# Tuning an antibody Fv against initiation factor IF-1

The target was translation initiation factor IF-1 from Actinomycetes: MAKEGAIEVEGRIIEPLPNAMFRVELDNGHKVLAHISGKMRQHYIRILPEDRVVVELSPYDLTRGRIVYRYK

The starting Fv, numbered sequentially within VH and VL, was: VH: EVQLVQSGAEVKKPGESLNISCKASGYTFDDYIIAWVRQLPGKGLEWMGIIAEFLSITRYSPSFQGQVTISADKSISTAYLQWRSLKASDSAVYYCARITARLEEKILWGRGTLVTVSS VL: QSVLTQPPSVSGAPGQRVTISCAGSSSDVGALIYVYWYQQLPGTAPKLLIYGNNNRESGVPDRFSGSKSGTSASLAITGLQAEDEADYYCQSFETKRYLRLVFGTGTKVTVL

The predicted pose of the binder on its target:
């Protein structure tokens, strides 16, 4: 479930990074660094370049977040 | 050099509309956040609302929800604060402030726009 | 609207140390993240003193310092000088409701 008041944005995976991090590009070119969520890791969701994802942004730093959903 | 240039002072009558602006220069608008702050005469600073254009998000303080409209035009790096119908109680100084996407960093302030509403 | 509580006024003699507290007053504010401090002289825009809890802005004397602990923050002014007489505001962000600013109630510093 999405957290109340959380900011979720859609983007496209640019590239994987070390430590299960990913660079994600939003529609306007804004780039964020995101981890895969624990729930997606538990369900063995694989993230590949060009995948479309939903990122929940950090309330401390809007250039960082976590991937909470991947579109098929 | 990054600057916020606000539109000039306004003298208005109750019931009139108003649109004041905050133009950013020296940087791209695409990953910054603009907040609007009111200061009533002799009073403190009040957050009115915020726009993060790169996220397509606008948020209002409960006290200002439905009272003003905050918008932006990315093509000219400008944010706006708009009233449909001014009240005498809207007489104040209005500041815009730029907040970066990393909320720990410096906040840049405009010089303020004095709005006077009187019959 | 959420606010941060500051004392209405503090005073000190030249050369003394004064502190200004800044505290969250409701559960809606939560823990403070990234506290900012502003000095405001009459008729002027707020001037940034401290950002990100304890970083001084360029040109701000080192006698100004900020600190944060949990839901509270403090601005200290050591070696108080006549030109420090002004209004001071803290500002932070709500942690429970994203992208919402909260300002302090303001403190007038008087130099005796």
């Amino acid at each position: 479930m999405a957290k109340e008041g959380a900011i979720e944005v859609e983007g496209r995976i640019i590239e994987p990074l070390p430590n299960a991090m990913f660079r994600v590009e939003l529609d306007n070119g804004h780039k964020v660094l995101a981890h895969i969520s624990g729930k997606m890791r538990q369900h063995y969701i694989r993230i590949l370049p060009e995948d479309r994802v939903v990122v929940e942004l950090s309330p401390y730093d809007l250039t960082r977040g976590r991937i909470v959903y991947r579109y098929k | 050099e990054v600057q916020l240039v606000q539109s000039g002072a306004e003298v208005k009558k109750p019931g009139e509309s108003l649109n004041i602006s905050c133009k950013a220069s020296g940087y791209t608008f695409d990953d910054y956040i603009i907040a609007w702050v009111r200061q009533l005469p002799g009073k403190g600073l009040e957050w009115m609302g915020i726009i993060a254009e790169f996220l397509s998000i606008t948020r209002y303080s409960p006290s200002f929800q439905g009272q003003v409209t905050i918008s932006a035009d990315k093509s000219i790096s400008t944010a706006y604060l708009q009233w449909r119908s001014l009240k005498a109680s809207d007489s104040a100084v209005y500041y815009c402030a730029r907040i970066t996407a990393r909320l720990e960093e410096k906040i840049l302030w405009g010089r303020g726009t004095l709005v006077t509403v009187s019959s | 609207q959420s606010v941060l509580t500051q004392p209405p006024s503090v005073s000190g003699a030249p050369g003394q140390r004064v502190t200004i507290s800044c505290a969250g007053s409701s559960s809606d504010v939560g823990a403070l993240i990234y506290v900012y401090w502003y000095q405001q002289l009459p008729g002027t825009a707020p001037k940034l003193l401290i950002y990100g809890n304890n970083n001084r802005e360029s040109g701000v004397p080192d006698r100004f310092s900020g600190s944060k602990s949990g839901t509270s923050a403090s601005l200290a002014i050591t070696g108080l000088q006549a030109e420090d007489e002004a209004d001071y505001y803290c500002q932070s962000f709500e942690t429970k409701r994203y992208l919402r600013l909260v300002f302090g109630t303001g403190t007038k510093v008087t130099v005796l």

All structures and binding effects here were predicted by computation, and none was measured at the bench.

## Around target His30 and Tyr60

The first variant swapped VH phenylalanine 54 to glutamine, VH leucine 103 to valine and VL isoleucine 33 to tyrosine. The phenylalanine had rested on target His30, with a backbone hydrogen bond to Asn28, while the other two lay against target Tyr60. This ranked far worse than the start, which remained the working design. No reliable complex emerged, so the cause stayed unclear.

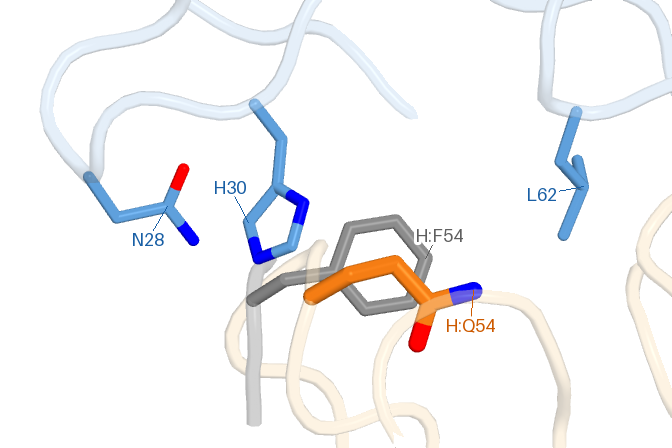
VH phenylalanine 54 (old side chain, gray) to glutamine (new, orange), beside target Asn28, His30 and Leu62 (blue). Only one of the repeated predictions is pictured each time, with dashes for its possible hydrogen bonds; the text follows the consensus of the predictions, so the two can differ.

Next came VH aspartate 31 to glutamate, isoleucine 33 to leucine and arginine 102 to lysine. The first two had grazed target His30 and Leu62 respectively, and the arginine had leaned on Asp61. The calculation favored this set, making it the working design. VH Leu33 and Leu55 now packed against target Leu62, while VH Lys102 kept the Asp61 contact. Better burial of that hydrophobic target leucine probably helped, though no swap was tested alone.

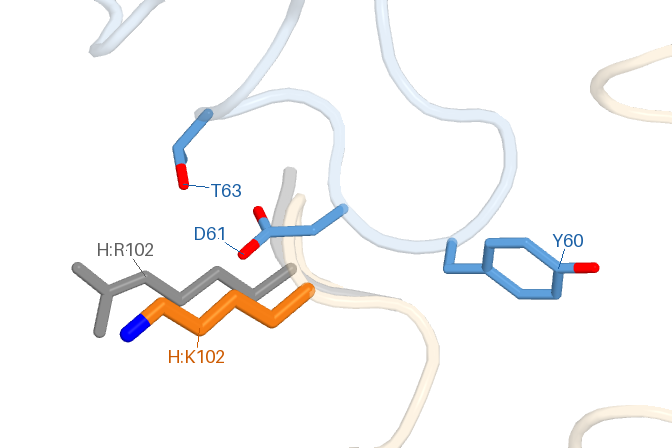
VH arginine 102 to lysine, with target Tyr60, Asp61 and Thr63.

VH glutamate 53 to arginine and VL arginine 97 to glutamate reversed charges that had brushed target Asn28 and Glu4, while VH leucine 103 to histidine replaced a Tyr60 partner. The variant ranked worse. The histidine added a hydrogen bond to the target Pro59 backbone, but VH Leu55 lost Leu62, and VL Glu97 sat near target Glu4, where repulsion was likely.

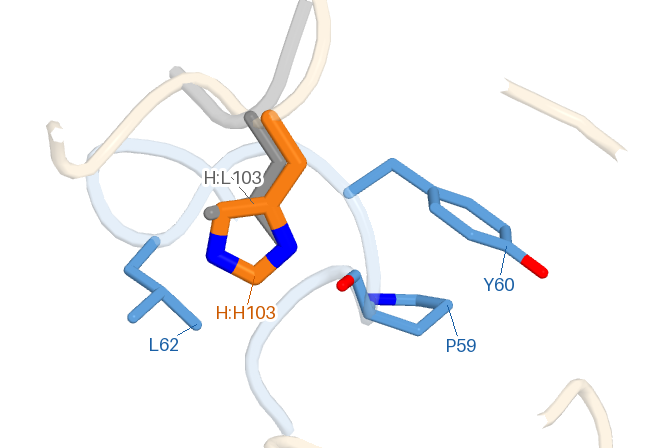
VH leucine 103 to histidine, with target Pro59, Tyr60 and Leu62.

## The target's N-terminal segment and the periphery

VL tyrosine 98 to alanine removed a ring that had covered target Gly5, Ala6, Ile7 and Pro59. It came with VH threonine 100 to proline and VL arginine 100 to histidine, both at sites without lasting target contact. This ranked better, and all three were carried forward. VL Ala98 kept Ala6 and Ile7 and formed a main-chain hydrogen bond with Gly5. The smaller residue may have let the backbones meet, although the other swaps, still off the target, could have shaped their loops.

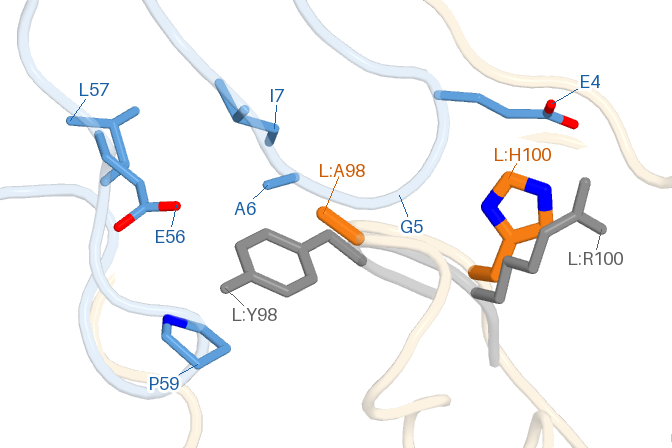
VL tyrosine 98 to alanine and arginine 100 to histidine, with target Gly5, Ala6, Ile7 and Pro59.

VH phenylalanine 29 to serine, VL valine 29 to isoleucine and VL asparagine 55 to lysine all replaced residues lacking a consistent target partner. The variant was favored and became the working design. The new residues also lacked partners, but VH Glu31 gained a hydrogen bond to target His30, suggesting an indirect adjustment of CDR-H1.

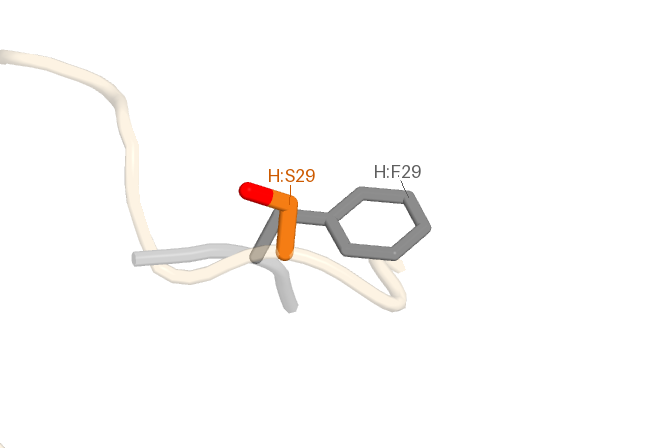
VH phenylalanine 29 to serine, with no target residue near enough to show.

## The target loop from Pro59 to Thr63

VH alanine 101 to leucine and leucine 103 to proline altered residues whose backbones had paired with target Leu62 and Tyr60. VL isoleucine 33 to valine shortened a side chain touching target Pro59 and Tyr60. The calculation strongly disfavored the combination. Despite new packing by VH Leu101, the Tyr60 hydrogen bond vanished and VH Leu55 left target Leu57 and Leu62. Proline has no amide hydrogen to donate, which plausibly contributed.

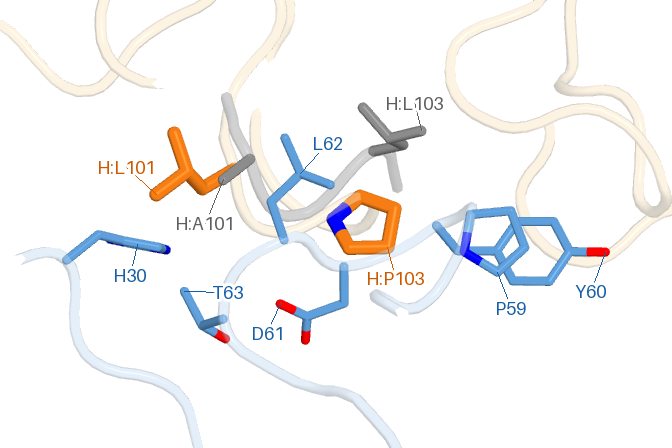
VH alanine 101 to leucine and leucine 103 to proline, along target Pro59 through Thr63.

Another variant combined VH aspartate 30 to leucine, VH glutamate 53 to aspartate and VL leucine 99 to glutamine. The acids had skimmed target His30 and Asn28, and the leucine had nestled against Ile7 and Leu62. It ranked much worse. VL Gln99 kept both neighbors, but a polar amide probably suited them poorly. VL Ala98 also lost target Ala6.

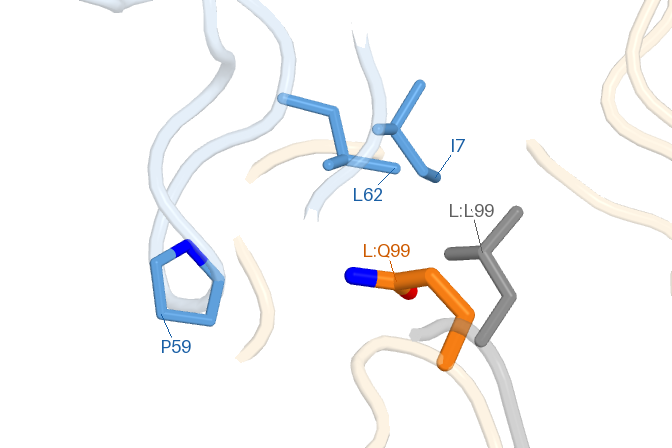
VL leucine 99 to glutamine, with target Ile7, Pro59 and Leu62.

VH glutamate 53 to aspartate, near target Asn28, and VH leucine 103 to proline, on Tyr60, were then joined by VL leucine 99 to isoleucine at Ile7 and Leu62. This too was heavily disfavored. The isoleucine retained its partners, but the proline again gave up the Tyr60 hydrogen bond and VH Leu55 lost target Leu62, both plausible costs.

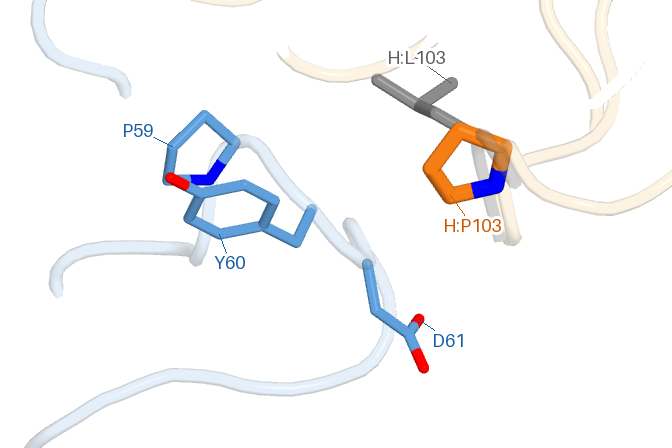
VH leucine 103 to proline, with target Pro59, Tyr60 and Asp61.

## CDR-H2 and the surrounding loops

VH phenylalanine 54 to aspartate, leucine 55 to methionine and arginine 59 to methionine came together. The ring had covered target His30, the leucine had met Leu57 and Leu62, and the arginine had just reached Ile7. The result ranked far worse and gave no dependable binding geometry. Placing a charge beside a hydrophobic patch was one possible cause.

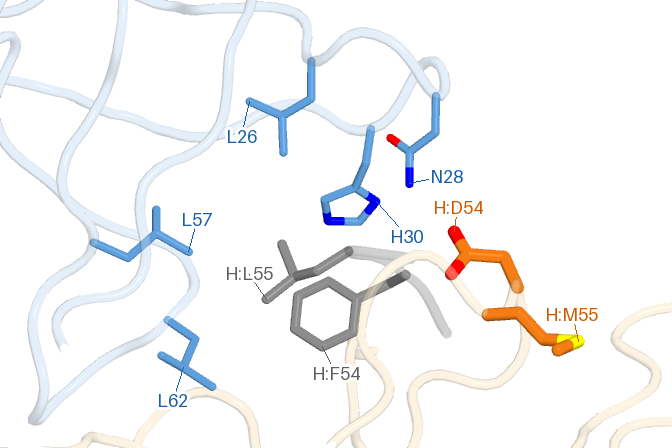
VH phenylalanine 54 to aspartate and leucine 55 to methionine, overlaid on the earlier pose near target His30, Leu57 and Leu62.

The next swaps were VH aspartate 30 to tyrosine, glutamate 31 to serine and leucine 103 to tryptophan. The aspartate had grazed target His30, the glutamate had engaged His30 and Thr63, and the leucine had held Tyr60. The variant was disfavored by a wide margin. VH Ser31 kept the His30 hydrogen bond without the packing. VH Trp103 reached target Pro59, but VL Ile33 lost it, so the bulky ring may have displaced its neighbors.

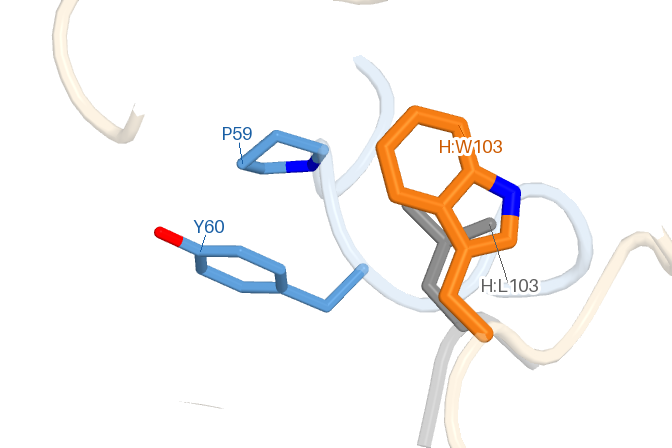
VH leucine 103 to tryptophan, with target Pro59 and Tyr60.

VH serine 29 to phenylalanine, VH lysine 102 to arginine and VL alanine 98 to tyrosine restored starting residues. The serine had no regular partner, the lysine had touched target Asp61, and the alanine had lain along Gly5 to Ile7. This ranked worse. VL Tyr98 covered more target but moved its backbone bond from Gly5 to Glu4, perhaps a poorer alignment. VH Ser56 also lost a hydrogen bond to target Asn28.

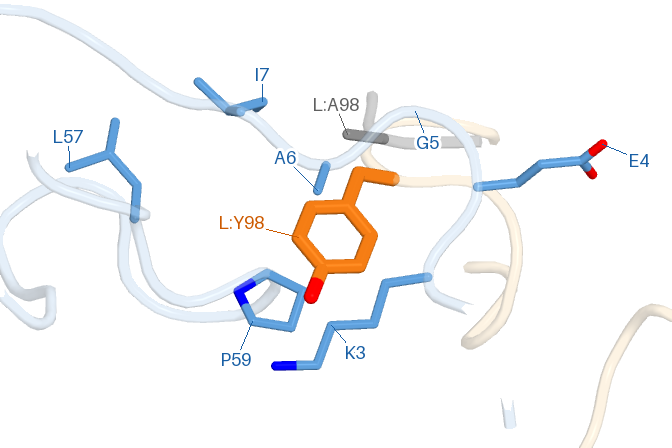
VL alanine 98 to tyrosine, with target Glu4 through Ile7 and Pro59.

VH leucine 55 to asparagine changed the partner of target Leu57 and Leu62, while VH alanine 101 to serine and VL alanine 98 to leucine changed residues backbone-bonded to Leu62 and Gly5. The calculation ranked this far worse. It could not place the Fv with confidence, so lost hydrophobic packing and crowding were only guesses at the cause.

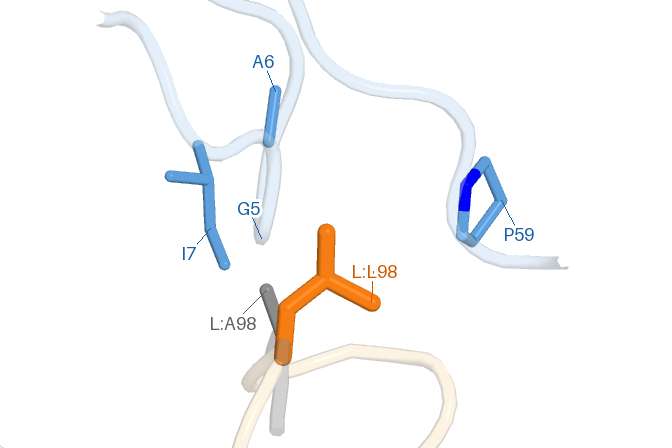
VL alanine 98 to leucine, with target Gly5, Ala6, Ile7 and Pro59.

VH glutamate 31 to arginine, VH leucine 55 to isoleucine and VL tyrosine 34 to histidine followed. The old residues had touched target His30 and Thr63, Leu57 and Leu62, and Tyr60, respectively. The set was strongly disfavored. VH Arg31 traded His30 for a bond to the target Lys31 backbone, VH Ile55 missed Leu62, and VL His34 hardly reached Tyr60. These losses may have added up.

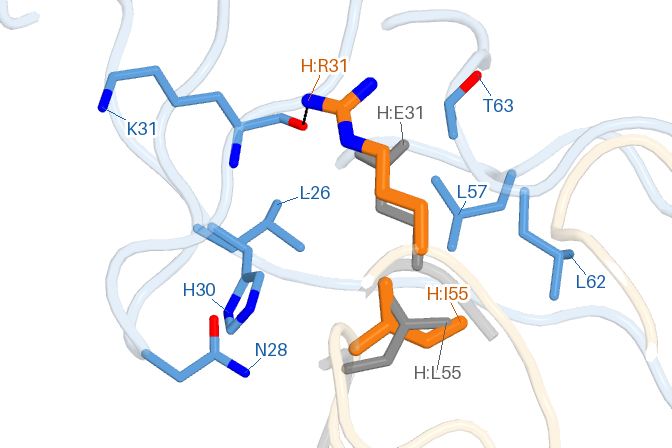
VH leucine 55 to isoleucine and glutamate 31 to arginine, with target His30, Lys31, Leu57 and Leu62.

VL tyrosine 34 to histidine, at target Tyr60, was also tried with VH phenylalanine 54 to leucine and leucine 55 to valine, at His30 and the Leu57/Leu62 pair. The ranking was again much worse. VL His34 stayed on Tyr60, but VH Val55 exchanged target Leu62 for Leu26, and VH Glu31 lost target His30. VH Leu54 reached Leu62, apparently without compensating.

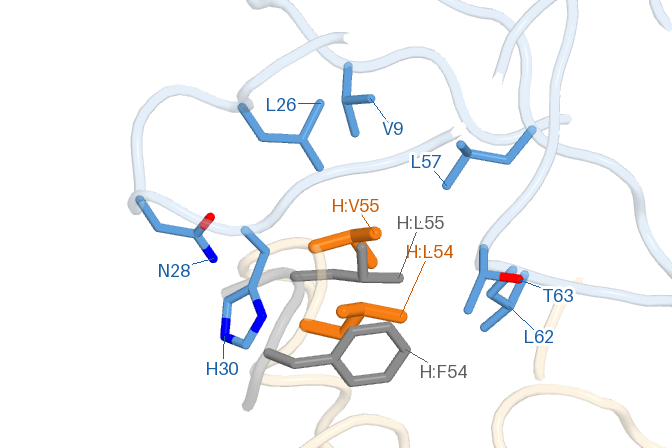
VH phenylalanine 54 to leucine and leucine 55 to valine, with target Leu26, His30, Leu57 and Leu62.

## CDR-H3 and CDR-L3

VH alanine 101 to aspartate and leucine 103 to phenylalanine replaced the backbone partners of target Leu62 and Tyr60, alongside VL leucine 99 to glutamate at Ile7 and Leu62. The variant ranked far worse, with no trustworthy complex. Burying carboxylates around target Leu62 would probably have been costly.

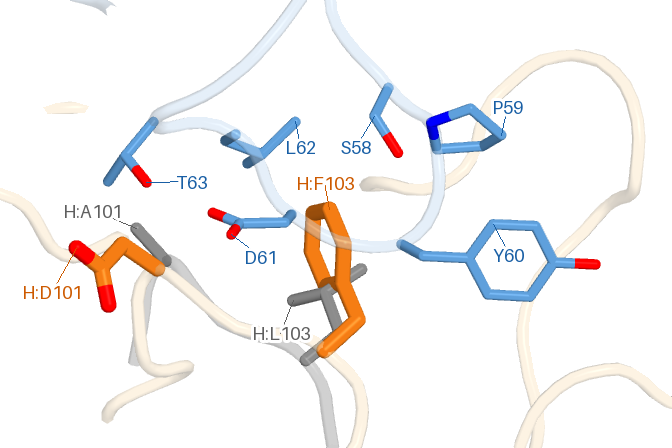
VH alanine 101 to aspartate and leucine 103 to phenylalanine, overlaid on the earlier pose near target Tyr60, Asp61 and Leu62.

VH proline 100 to threonine, off the target, accompanied VL isoleucine 33 to proline, at target Pro59 and Tyr60, and VL alanine 98 to tyrosine, at Gly5 to Ile7. The calculation disfavored them. VL Pro33 lost Pro59, and VL Tyr98 again bonded to Glu4 instead of Gly5. This fitted a preference for alanine without isolating it.

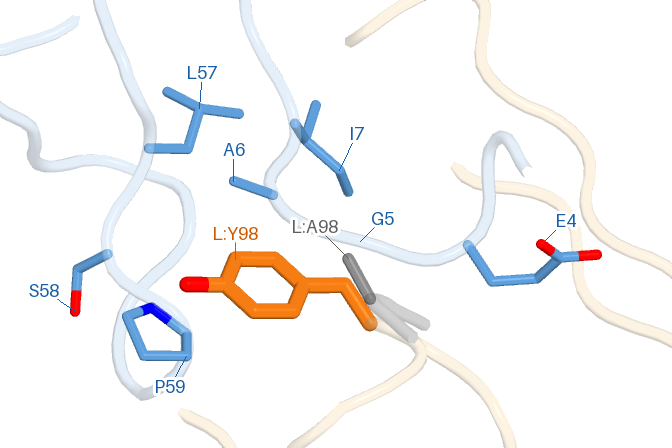
VL alanine 98 to tyrosine, beside target Glu4, Gly5, Ile7 and Pro59.

## What IF-1 wants from a binder

The best design came from the fifth variant and ranked far better than the start. It carried VH Ser29, Glu31, Leu33, Pro100 and Lys102, with VL Ile29, Lys55, Ala98 and His100.

Its sequence was: VH: EVQLVQSGAEVKKPGESLNISCKASGYTSDEYLIAWVRQLPGKGLEWMGIIAEFLSITRYSPSFQGQVTISADKSISTAYLQWRSLKASDSAVYYCARIPAKLEEKILWGRGTLVTVSS VL: QSVLTQPPSVSGAPGQRVTISCAGSSSDIGALIYVYWYQQLPGTAPKLLIYGNNKRESGVPDRFSGSKSGTSASLAITGLQAEDEADYYCQSFETKRALHLVFGTGTKVTVL

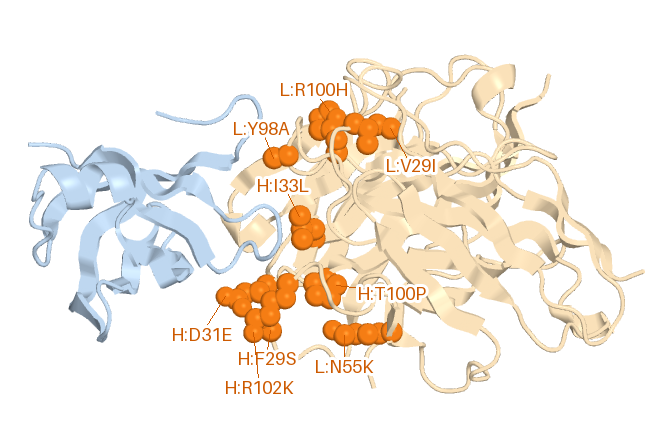
The final complex, with the target pale blue, the Fv pale orange and side chains changed from the start as orange spheres.

The predictions favored leucines around target Leu62, at VH 33, VH 55 and VL 99, with VH Ile57 covering target Ile7. They favored backbone pairing from VH Ala101 and Leu103 to target Leu62 and Tyr60, flanked by VH Lys102 on Asp61 and VL Ile33 and Tyr34 on Tyr60. Around target Asn28 and His30, the preferred set was aromatic VH Phe54 with hydrogen-bonding VH Glu31 and Ser56. Beside target Gly5, it was the small VL Ala98.

The calculation disfavored variants with polar residues at VH 54, VH 55 or VL 99, beta-branched residues at VH 55, an acid near target Glu4, or any tested replacement of VH Leu103, including proline. Because swaps always came in groups, these position-by-position preferences remained inferences.